The target is large ribosomal subunit protein uL13 from a Euryarchaeota archaeon.

Target sequence: MIVVDGSDAPMGRLASYVARQLLKGETVYVVNAEKMVISGDPDAVYERYKSRIDLKTHRNPIVNSPKYPRTVTGIFRRSVRGMLPRWRKRGRDALRRLRVWRGVPDEVKNVELVRPDFKLPRTYIRLGDLAKRLGGW

Starting minibinder sequence: MSEDEKYDAIEDFLHDNLGDAANEIIDLAKKGKMTEKKFIRFLSSVKESDVADFLRNVYGESLDASKEDLLKVLYKKLMKQ

Co-folded model of the target and the binder:
């Protein structure tokens, strides 16, 4: 089991790191997920995610895709999901070992946090602020 | 869509709509400790249309039923694991 601090981590890079740990068989907690960042101009990032939500809401999906998430934990979980080989049981089982939290839950508050050394991008939006702008939390 | 994929879609639905609370719901379900009443209570804030859309899109079930009855159907699918 590893507990990863999402604070100031670029979501895509963190999702890749997390996917690799899950594929090794680790149970992974991602905490402070609201403090993750997405690189880019905040308004441009918002418009991109808003566009995804609007498309999914009005589409009749042939593959029965669920609505695109507006929550912090849902958005990050979907990023990790896209990096796993879900056509295999190993990839599906890996996703089931992921636990994403805003803040730090009591069950892991005394565990040493892993802080991957990622650069903070020059421009970004926090995942918590993005979720709030999308109407989620 | 395989049964594994349908179960993963349930977990995604819970995370998408309930955020952190999805962790507790899934844990209780896996331990066999999630009751129908507790499940309905956890999902009280979820819109009826979102539950209905999920059941239709993932399971092909178009139900003319109350939110409570839709949640009972979803509960049974969650607990089938």
């Amino acid at each position: 089991m590893i507990v990863v601090d999402g604070s100031d981590a670029p979501m895509g890079r963190l999702a890749s790191y997390v996917a690799r740990q899950l594929l090794k068989g680790e149970t992974v907690y991602v905490v402070n997920a609201e403090k993750m960042v997405i690189s880019g101009d905040p308004d441009a990032v918002y418009e991109r995610y808003k566009s995804r939500i609007d498309l999914k809401t009005h589409r009749n999906p042939i593959v029965n895709s669920p609505k695109y998430p507006r929550t912090v934990t849902g958005i990050f979980r979907r990023s990790v999901r896209g990096m796993l080989p879900r056509w295999r049981k190993r990839g599906r089982d890996a996703l089931r070992r992921l636990r994403v939290w805003r803040g730090v839950p009591d069950e892991v508050k005394n565990v040493e946090l892993v802080r991957p050394d990622f650069k903070l991008p020059r421009t970004y939006i926090r995942l918590g602020d993005l979720a709030k702008r999308l109407g989620g939390w | 869509m395989s049964e594994d994929e349908k179960y993963d879609a349930i977990e995604d639905f819970l995370h998408d709509n309930l955020g952190d609370a999805a962790n507790e719901i899934i844990d209780l379900a896996k331990k066999g400790k999630m009751t129908e009443k507790k499940f309905i209570r956890f999902l009280s804030s979820v819109k009826e249309s979102d539950v209905a859309d999920f059941l239709r899109n993932v399971y092909g079930e178009s139900l003319d039923a109350s939110k409570e009855d839709l949640l009972k159907v979803l509960y049974k699918k969650l607990m089938k694991q």

Every structure and every effect on binding described here was predicted by computer, and none was measured.

Trial 1 made two changes in the binder's first helix, E11V and H15D. E11 had formed a salt bridge with target R77, while H15 lay against the same arginine and made a backbone hydrogen bond to target T71. Predicted affinity decreased, and the variant could not be placed reliably on the target. Disturbing two partners of R77 at once may have been the cause.

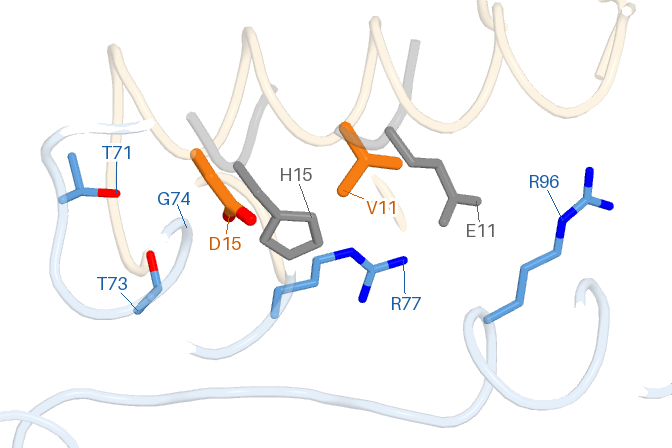
Binder changes H15D and E11V near target T71, G74 and R77, with old side chains in gray, new ones in orange and target residues in blue. In every panel, a dashed line is a polar contact in that particular model; the text follows the consensus of the predictions, so the two can differ.

Trial 2 tested L18E, at a leucine that only grazed target W137. Predicted binding was unchanged, and the starting design remained the parent. The glutamate found no lasting partner, which suggests that extra negative charge here does little to engage the target's basic residues.

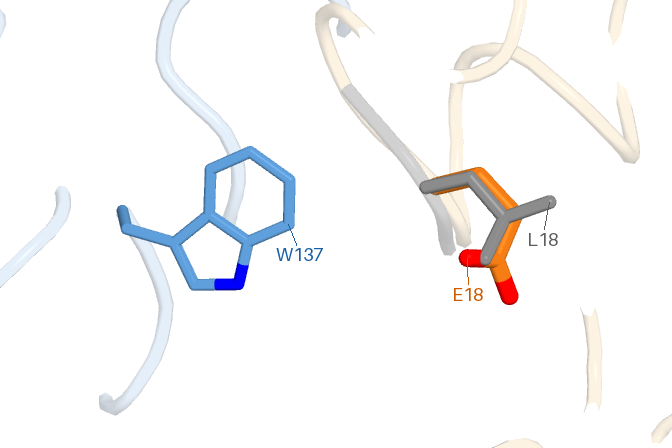
Binder change L18E beside target W137.

Trial 3 combined D27N in helix 2 with N57S in helix 4. D27 had paired with target R99, and N57 had rested against target N64. The variant ranked about level with the parent and was not kept. N27 had no steady contact and S57 only brushed N64, so neither original interaction seemed essential.

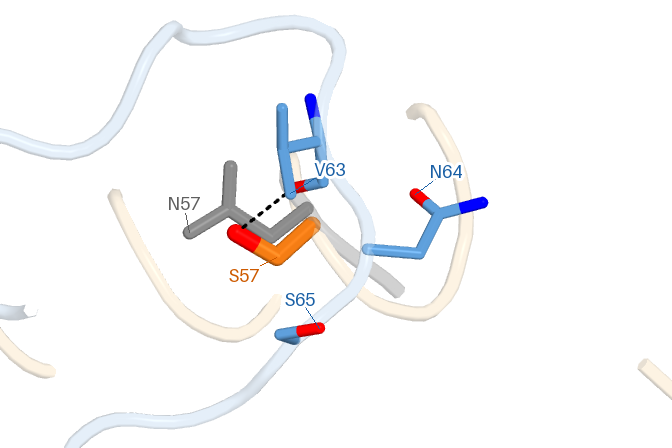
Binder change N57S with target V63, N64 and S65.

In trial 4, D4E lengthened a helix 1 acid that bridged target R92 and R96. The change was predicted to be harmless, but brought no gain and was dropped. E4 lay against R92 and kept only that salt bridge, and binder D20 lost its hydrogen bond to the backbone of target R102. Preserving the charge may have been enough to tolerate the longer side chain.

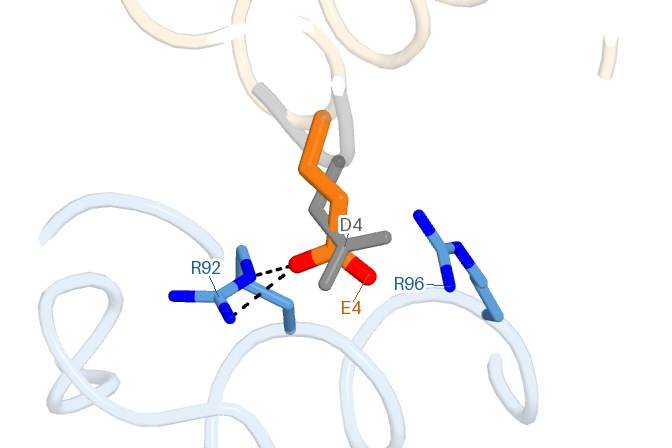
Binder change D4E with target R92 and R96.

Trial 5 put an aromatic ring on the fringe of the interface with L18Y, where the leucine had lightly touched target W137. Computed binding stayed about the same, and the parent was retained. The tyrosine also only skimmed W137, apparently gaining no useful packing from its size.

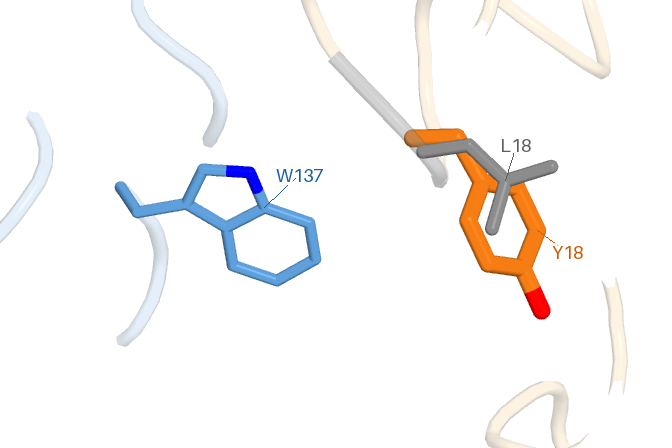
Binder change L18Y beside target W137.

Trial 6 paired D16L in helix 1 with V58Q in helix 4. D16 had sat against target P69 and formed a salt bridge with target R78, whereas V58 had no steady contact. Computed binding went down, and no dependable binding mode emerged. Leucine cannot pair with arginine, and glutamine may have unsettled the binder's own packing, but the two effects were not separated.

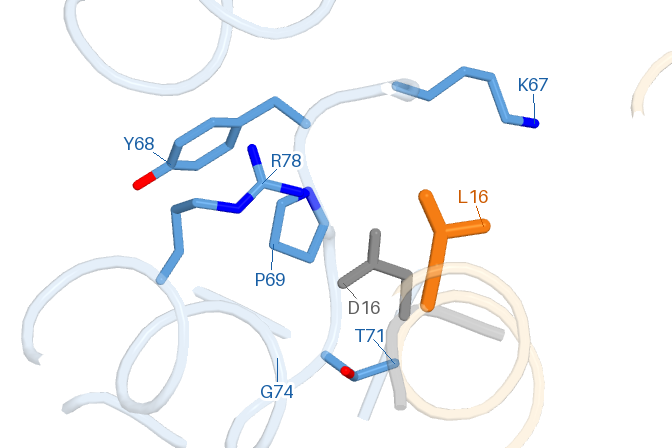
Binder change D16L near target K67, P69 and R78.

Trial 7 introduced D16R and D53N. The first reversed the charge of the residue touching target P69 and R78, and the second neutralized a helix 4 acid with no regular target partner. Predicted affinity increased, and this variant became the parent. R16 lay along target K67 and P69 and hydrogen-bonded to the K67 backbone, while N53 stayed unengaged. These contacts may have outweighed repulsion from nearby R78, although D53N could also have contributed.

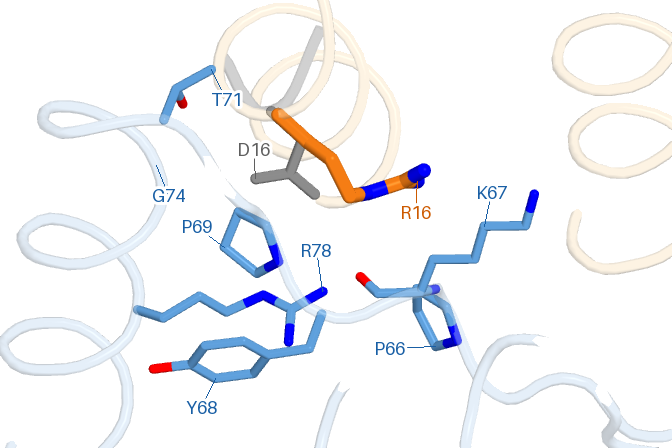
Binder change D16R near target P66, K67, P69 and R78.

Trial 8 made E11R, at the acid paired with target R77, and V58P, at a valine now grazing target N64. Predicted binding was greatly reduced, and the model gave no trustworthy placement. An arginine facing R77 would be expected to repel it, and proline tends to break helices, so either change could have done the damage.

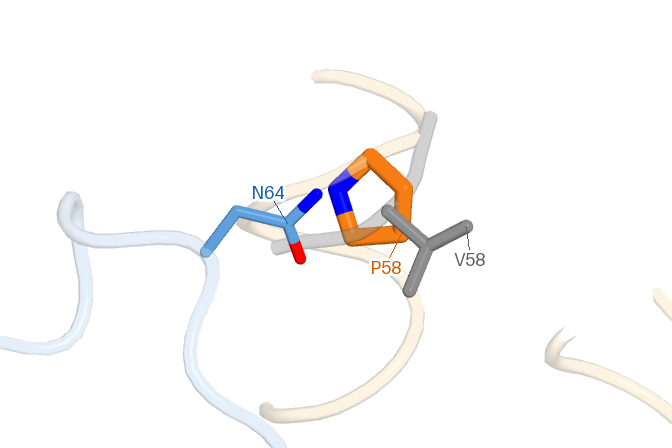
Binder change V58P near target N64, with the variant laid onto the earlier design's pose.

Trial 9 tested N57R alone. The asparagine had made glancing contact with the target stretch from P61 to N64. The variant ranked worse, and its placement was too uncertain for contacts to explain why.

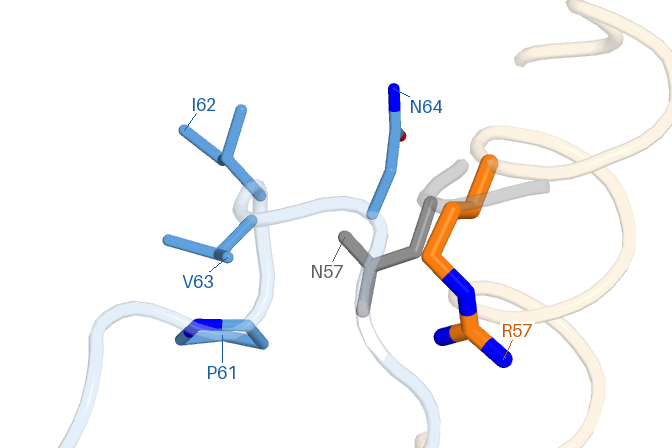
Binder change N57R with target P61, I62, V63 and N64.

Trial 10 combined the reversion R16D with S49K in helix 4. R16 had engaged target K67 and P69, and S49 had no stable contact. The pair was predicted to be harmful. D16 still touched P69 and recovered the salt bridge to target R78, but the K67 contacts disappeared, as did the packing of binder D4 against target R92. That exchange may have been unfavorable, or the added lysine may have suited this basic target poorly.

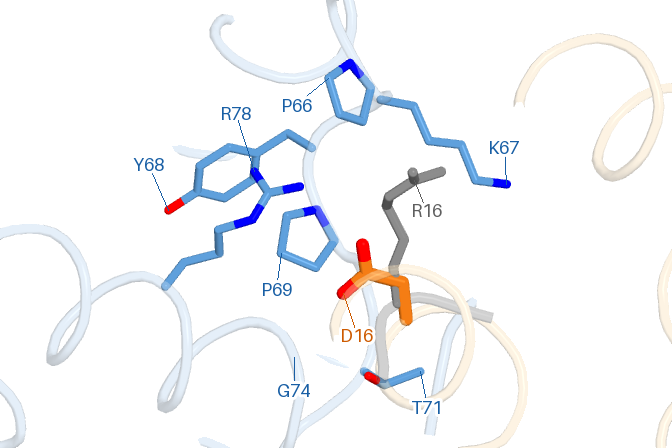
Binder change R16D near target K67, P69 and R78.

Trial 11 brought together E11M and N57R, replacing the salt-bridge partner of target R77 and the asparagine that skirted target P61 to N64. Computed binding went down sharply, with no reliable arrangement of the two chains. The drop exceeded that for N57R alone, suggesting that losing the glutamate carried its own cost.

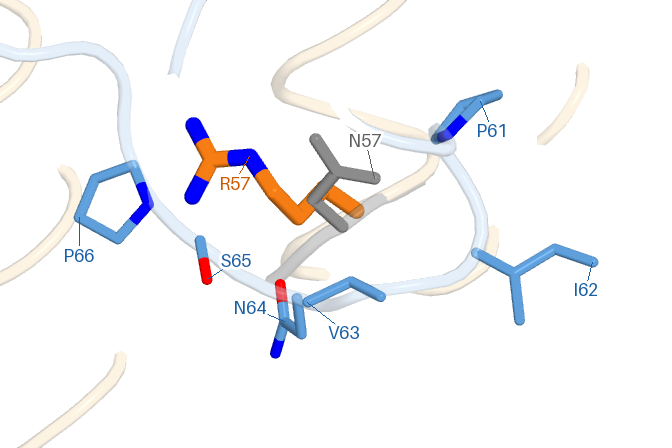
Binder change N57R along target residues P61 to P66.

Trial 12 made E11M by itself, again removing the acid that paired with target R77. Predicted affinity decreased, and the binder's position was uncertain. Methionine has similar reach to glutamate but no charge, so this parent probably depended on the salt bridge.

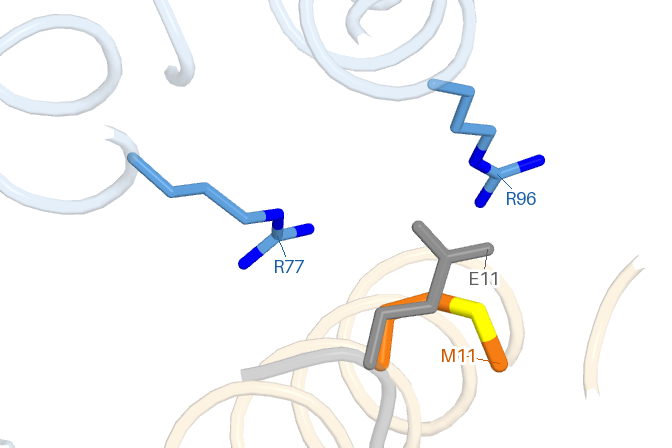
Binder change E11M with target R77 and R96.

Trial 13 tried D4Y with N57D. In this parent, D4 had salt bridges to target R92 and R96, packing against R92 and a backbone hydrogen bond to R96, while N57 only brushed target P61 to N64. The variant ranked worse and could not be positioned with confidence. Losing an acid shared by two arginines was a plausible cause, though N57D was never tested separately.

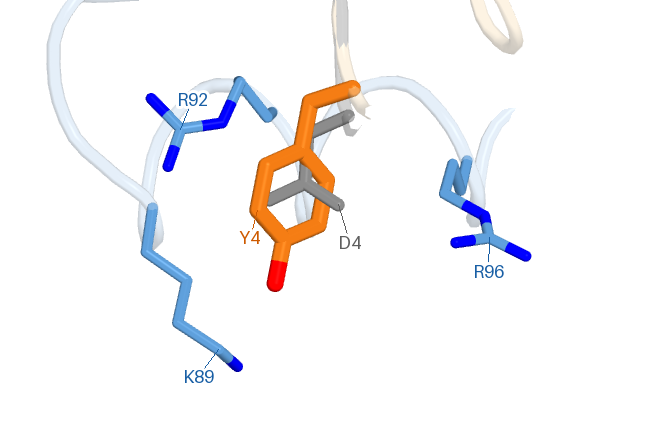
Binder change D4Y with target K89, R92 and R96.

Trial 14 combined L18I and N57R, at residues that had made only light contact, with target W137 and target P61 to N64 respectively. Predicted binding was improved, and both changes were carried forward. R57 now lay against target loop residues N64, S65 and P66, as its long side chain allows, while I18 still only grazed W137. N57R alone had been unfavorable in the same parent, so the arginine seemed to need the isoleucine. The contacts did not show why, although a shift in the binder's internal packing is possible.

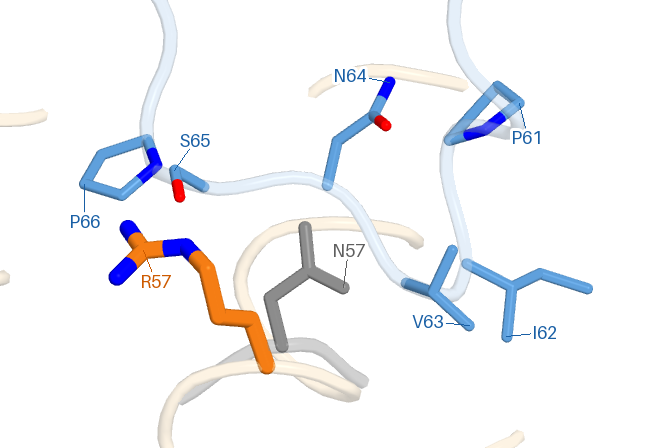
Binder change N57R near target N64, S65 and P66.

Trial 15 made E24R, at a helix 2 glutamate with no persistent target contact. The change was predicted to be helpful and entered the parent. R24 rested on target W101 and formed a salt bridge with target E107, and binder N23 gained contact with target R99. Arginine probably suited this spot because it can lie against an aromatic ring while reaching an acid on an otherwise largely basic surface.

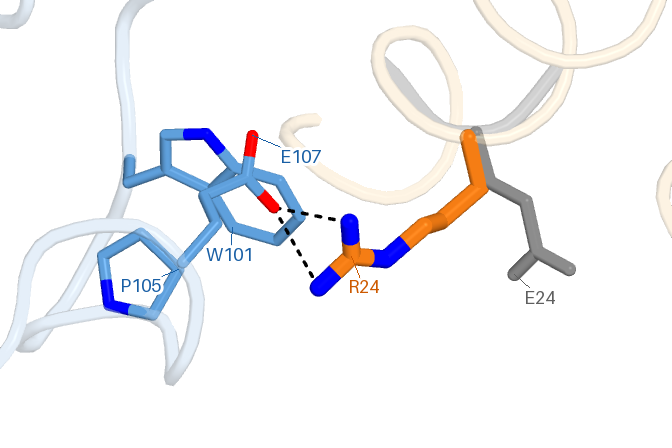
Binder change E24R with target W101, P105 and E107.

Trial 16 replaced two arginines through R16Y and R24H. R16 had contacted target K67 and P69, and R24 had engaged target W101 and E107. The variant ranked far worse. Y16 touched target K67, P69 and G74 and hydrogen-bonded to target R78, but lacked the bond to the K67 backbone. H24 kept W101 without the E107 salt bridge. Binder N23 also lost its packing against target R99, and binder R57 against target N64. The new ring contacts apparently could not make up for these losses.

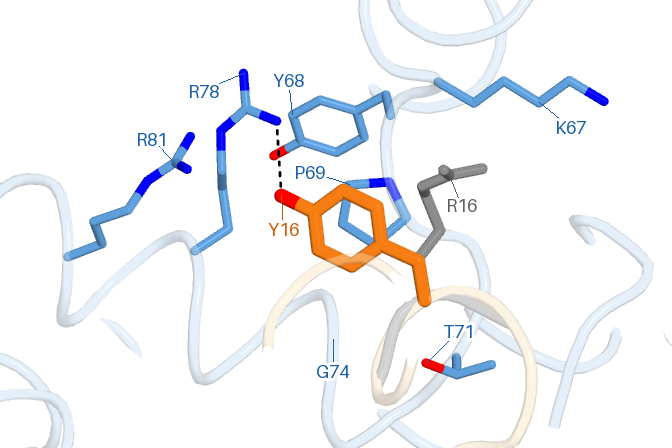
Binder change R16Y near target K67, P69, G74 and R78.

Trial 17 applied E11M to the current parent, where E11 still paired with target R77. Predicted binding was reduced. M11 lay against R77, and binder D8 left target R96 for salt bridges with target R77 and R81, while binder D4 lost its backbone hydrogen bond to R96. One reading is that D8 covered for the missing acid and thereby loosened the hold on R96.

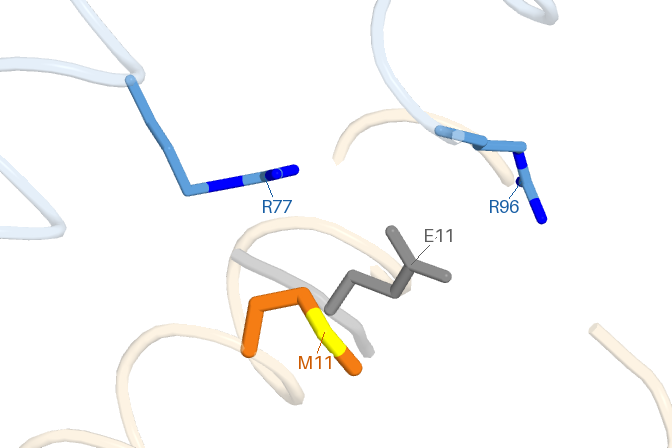
Binder change E11M beside target R77 and R96.

Trial 18 tested K30Y and R56N. K30 had sat close to the like-charged target R99, and R56 had just reached target N64. Predicted affinity decreased steeply, and no credible binding mode was found. These sparse contacts did not explain the loss, particularly as removing a repulsion might have been expected to help.

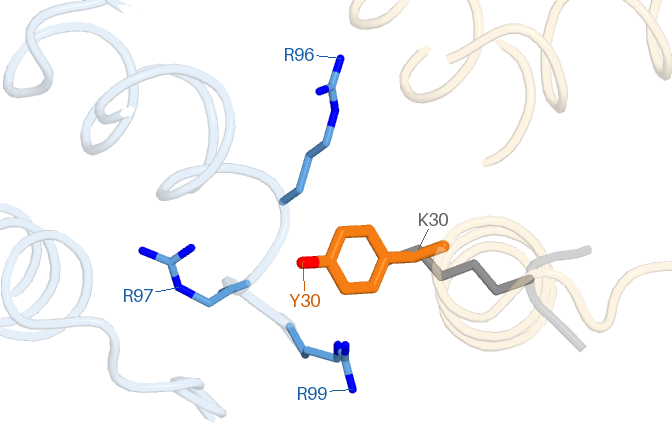
Binder change K30Y with target R96, R97 and R99.

Trial 19 combined E11M and R16D. E11 had held its salt bridge to target R77, and R16 had contacted target K67 and P69 close to the positive charge of target R78. Computed binding went up, and both changes were kept. M11 only brushed R77, while D16 touched P69 and paired with R78. Binder D12 switched a salt bridge from R78 to R77, and binder D8 added target R92 while retaining target R96. Binder D4 lost packing against R92, and binder H15 lost a hydrogen bond to target T73. Since E11M alone had been unfavorable in this parent, D16 may have compensated by taking over R78 and freeing D12 to serve R77.

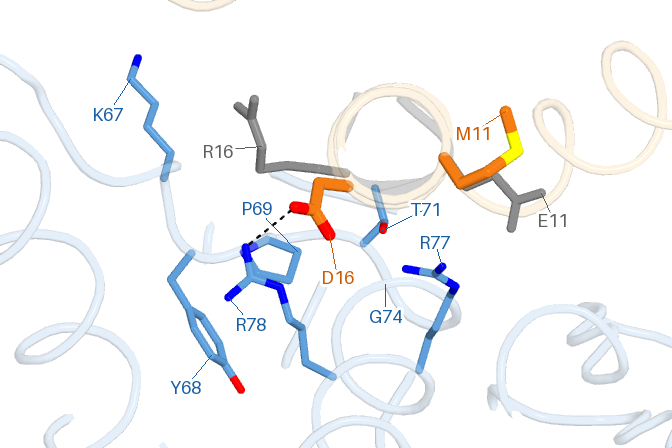
Binder changes R16D and E11M near target K67, P69, R77 and R78.

The design from trial 19 was the best overall and ranked far better than the start, with a confidently predicted interface. It carried E11M, L18I, E24R, D53N and N57R, with position 16 back at its original aspartate.

Final sequence: MSEDEKYDAIMDFLHDNIGDAANRIIDLAKKGKMTEKKFIRFLSSVKESDVANFLRRVYGESLDASKEDLLKVLYKKLMKQ

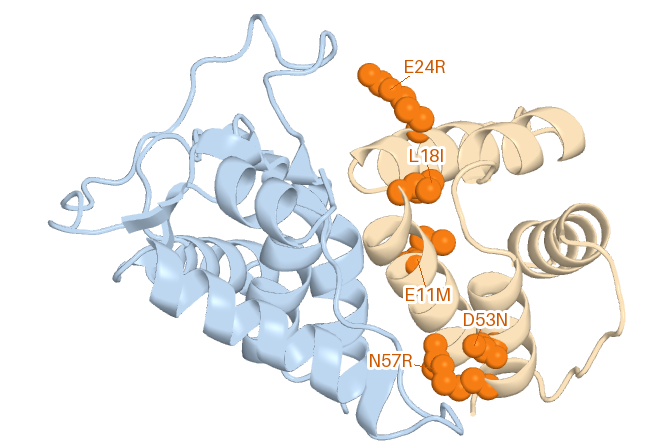
The whole final complex, with the target in pale blue, the binder in pale orange and side chains that differ from the start as orange spheres.

The predictions favored a binder whose first helix presents a row of acids to the target's arginines: D4 to R96, D8 to R92 and R96, D12 to R77 and R81, and D16 to R78. The rings of binder Y7 and H15 added packing against target R96 and R77. Positions 11 and 16 were best chosen together, as glutamate with arginine or, better, methionine with aspartate.

On helix 2, the favored design used small polar side chains, D20 and N23, to hydrogen-bond to the target backbone at R102 and V100, although neither was varied. Arginine at binder position 24, facing target W101 and E107, gave the clearest predicted gain from a single change. On helix 4, D50 paired with target K67, and arginine at 57 was favored against the target loop at N64 and P66 only alongside I18.

The predictions argued against removing the acid at binder position 11 without rebalancing the neighboring charges. They also disfavored variants carrying H15D, D4Y, N57D, S49K, R24H, K30Y, R56N, leucine or tyrosine at 16, or glutamine or proline at 58, though each of these was tested only as part of a pair.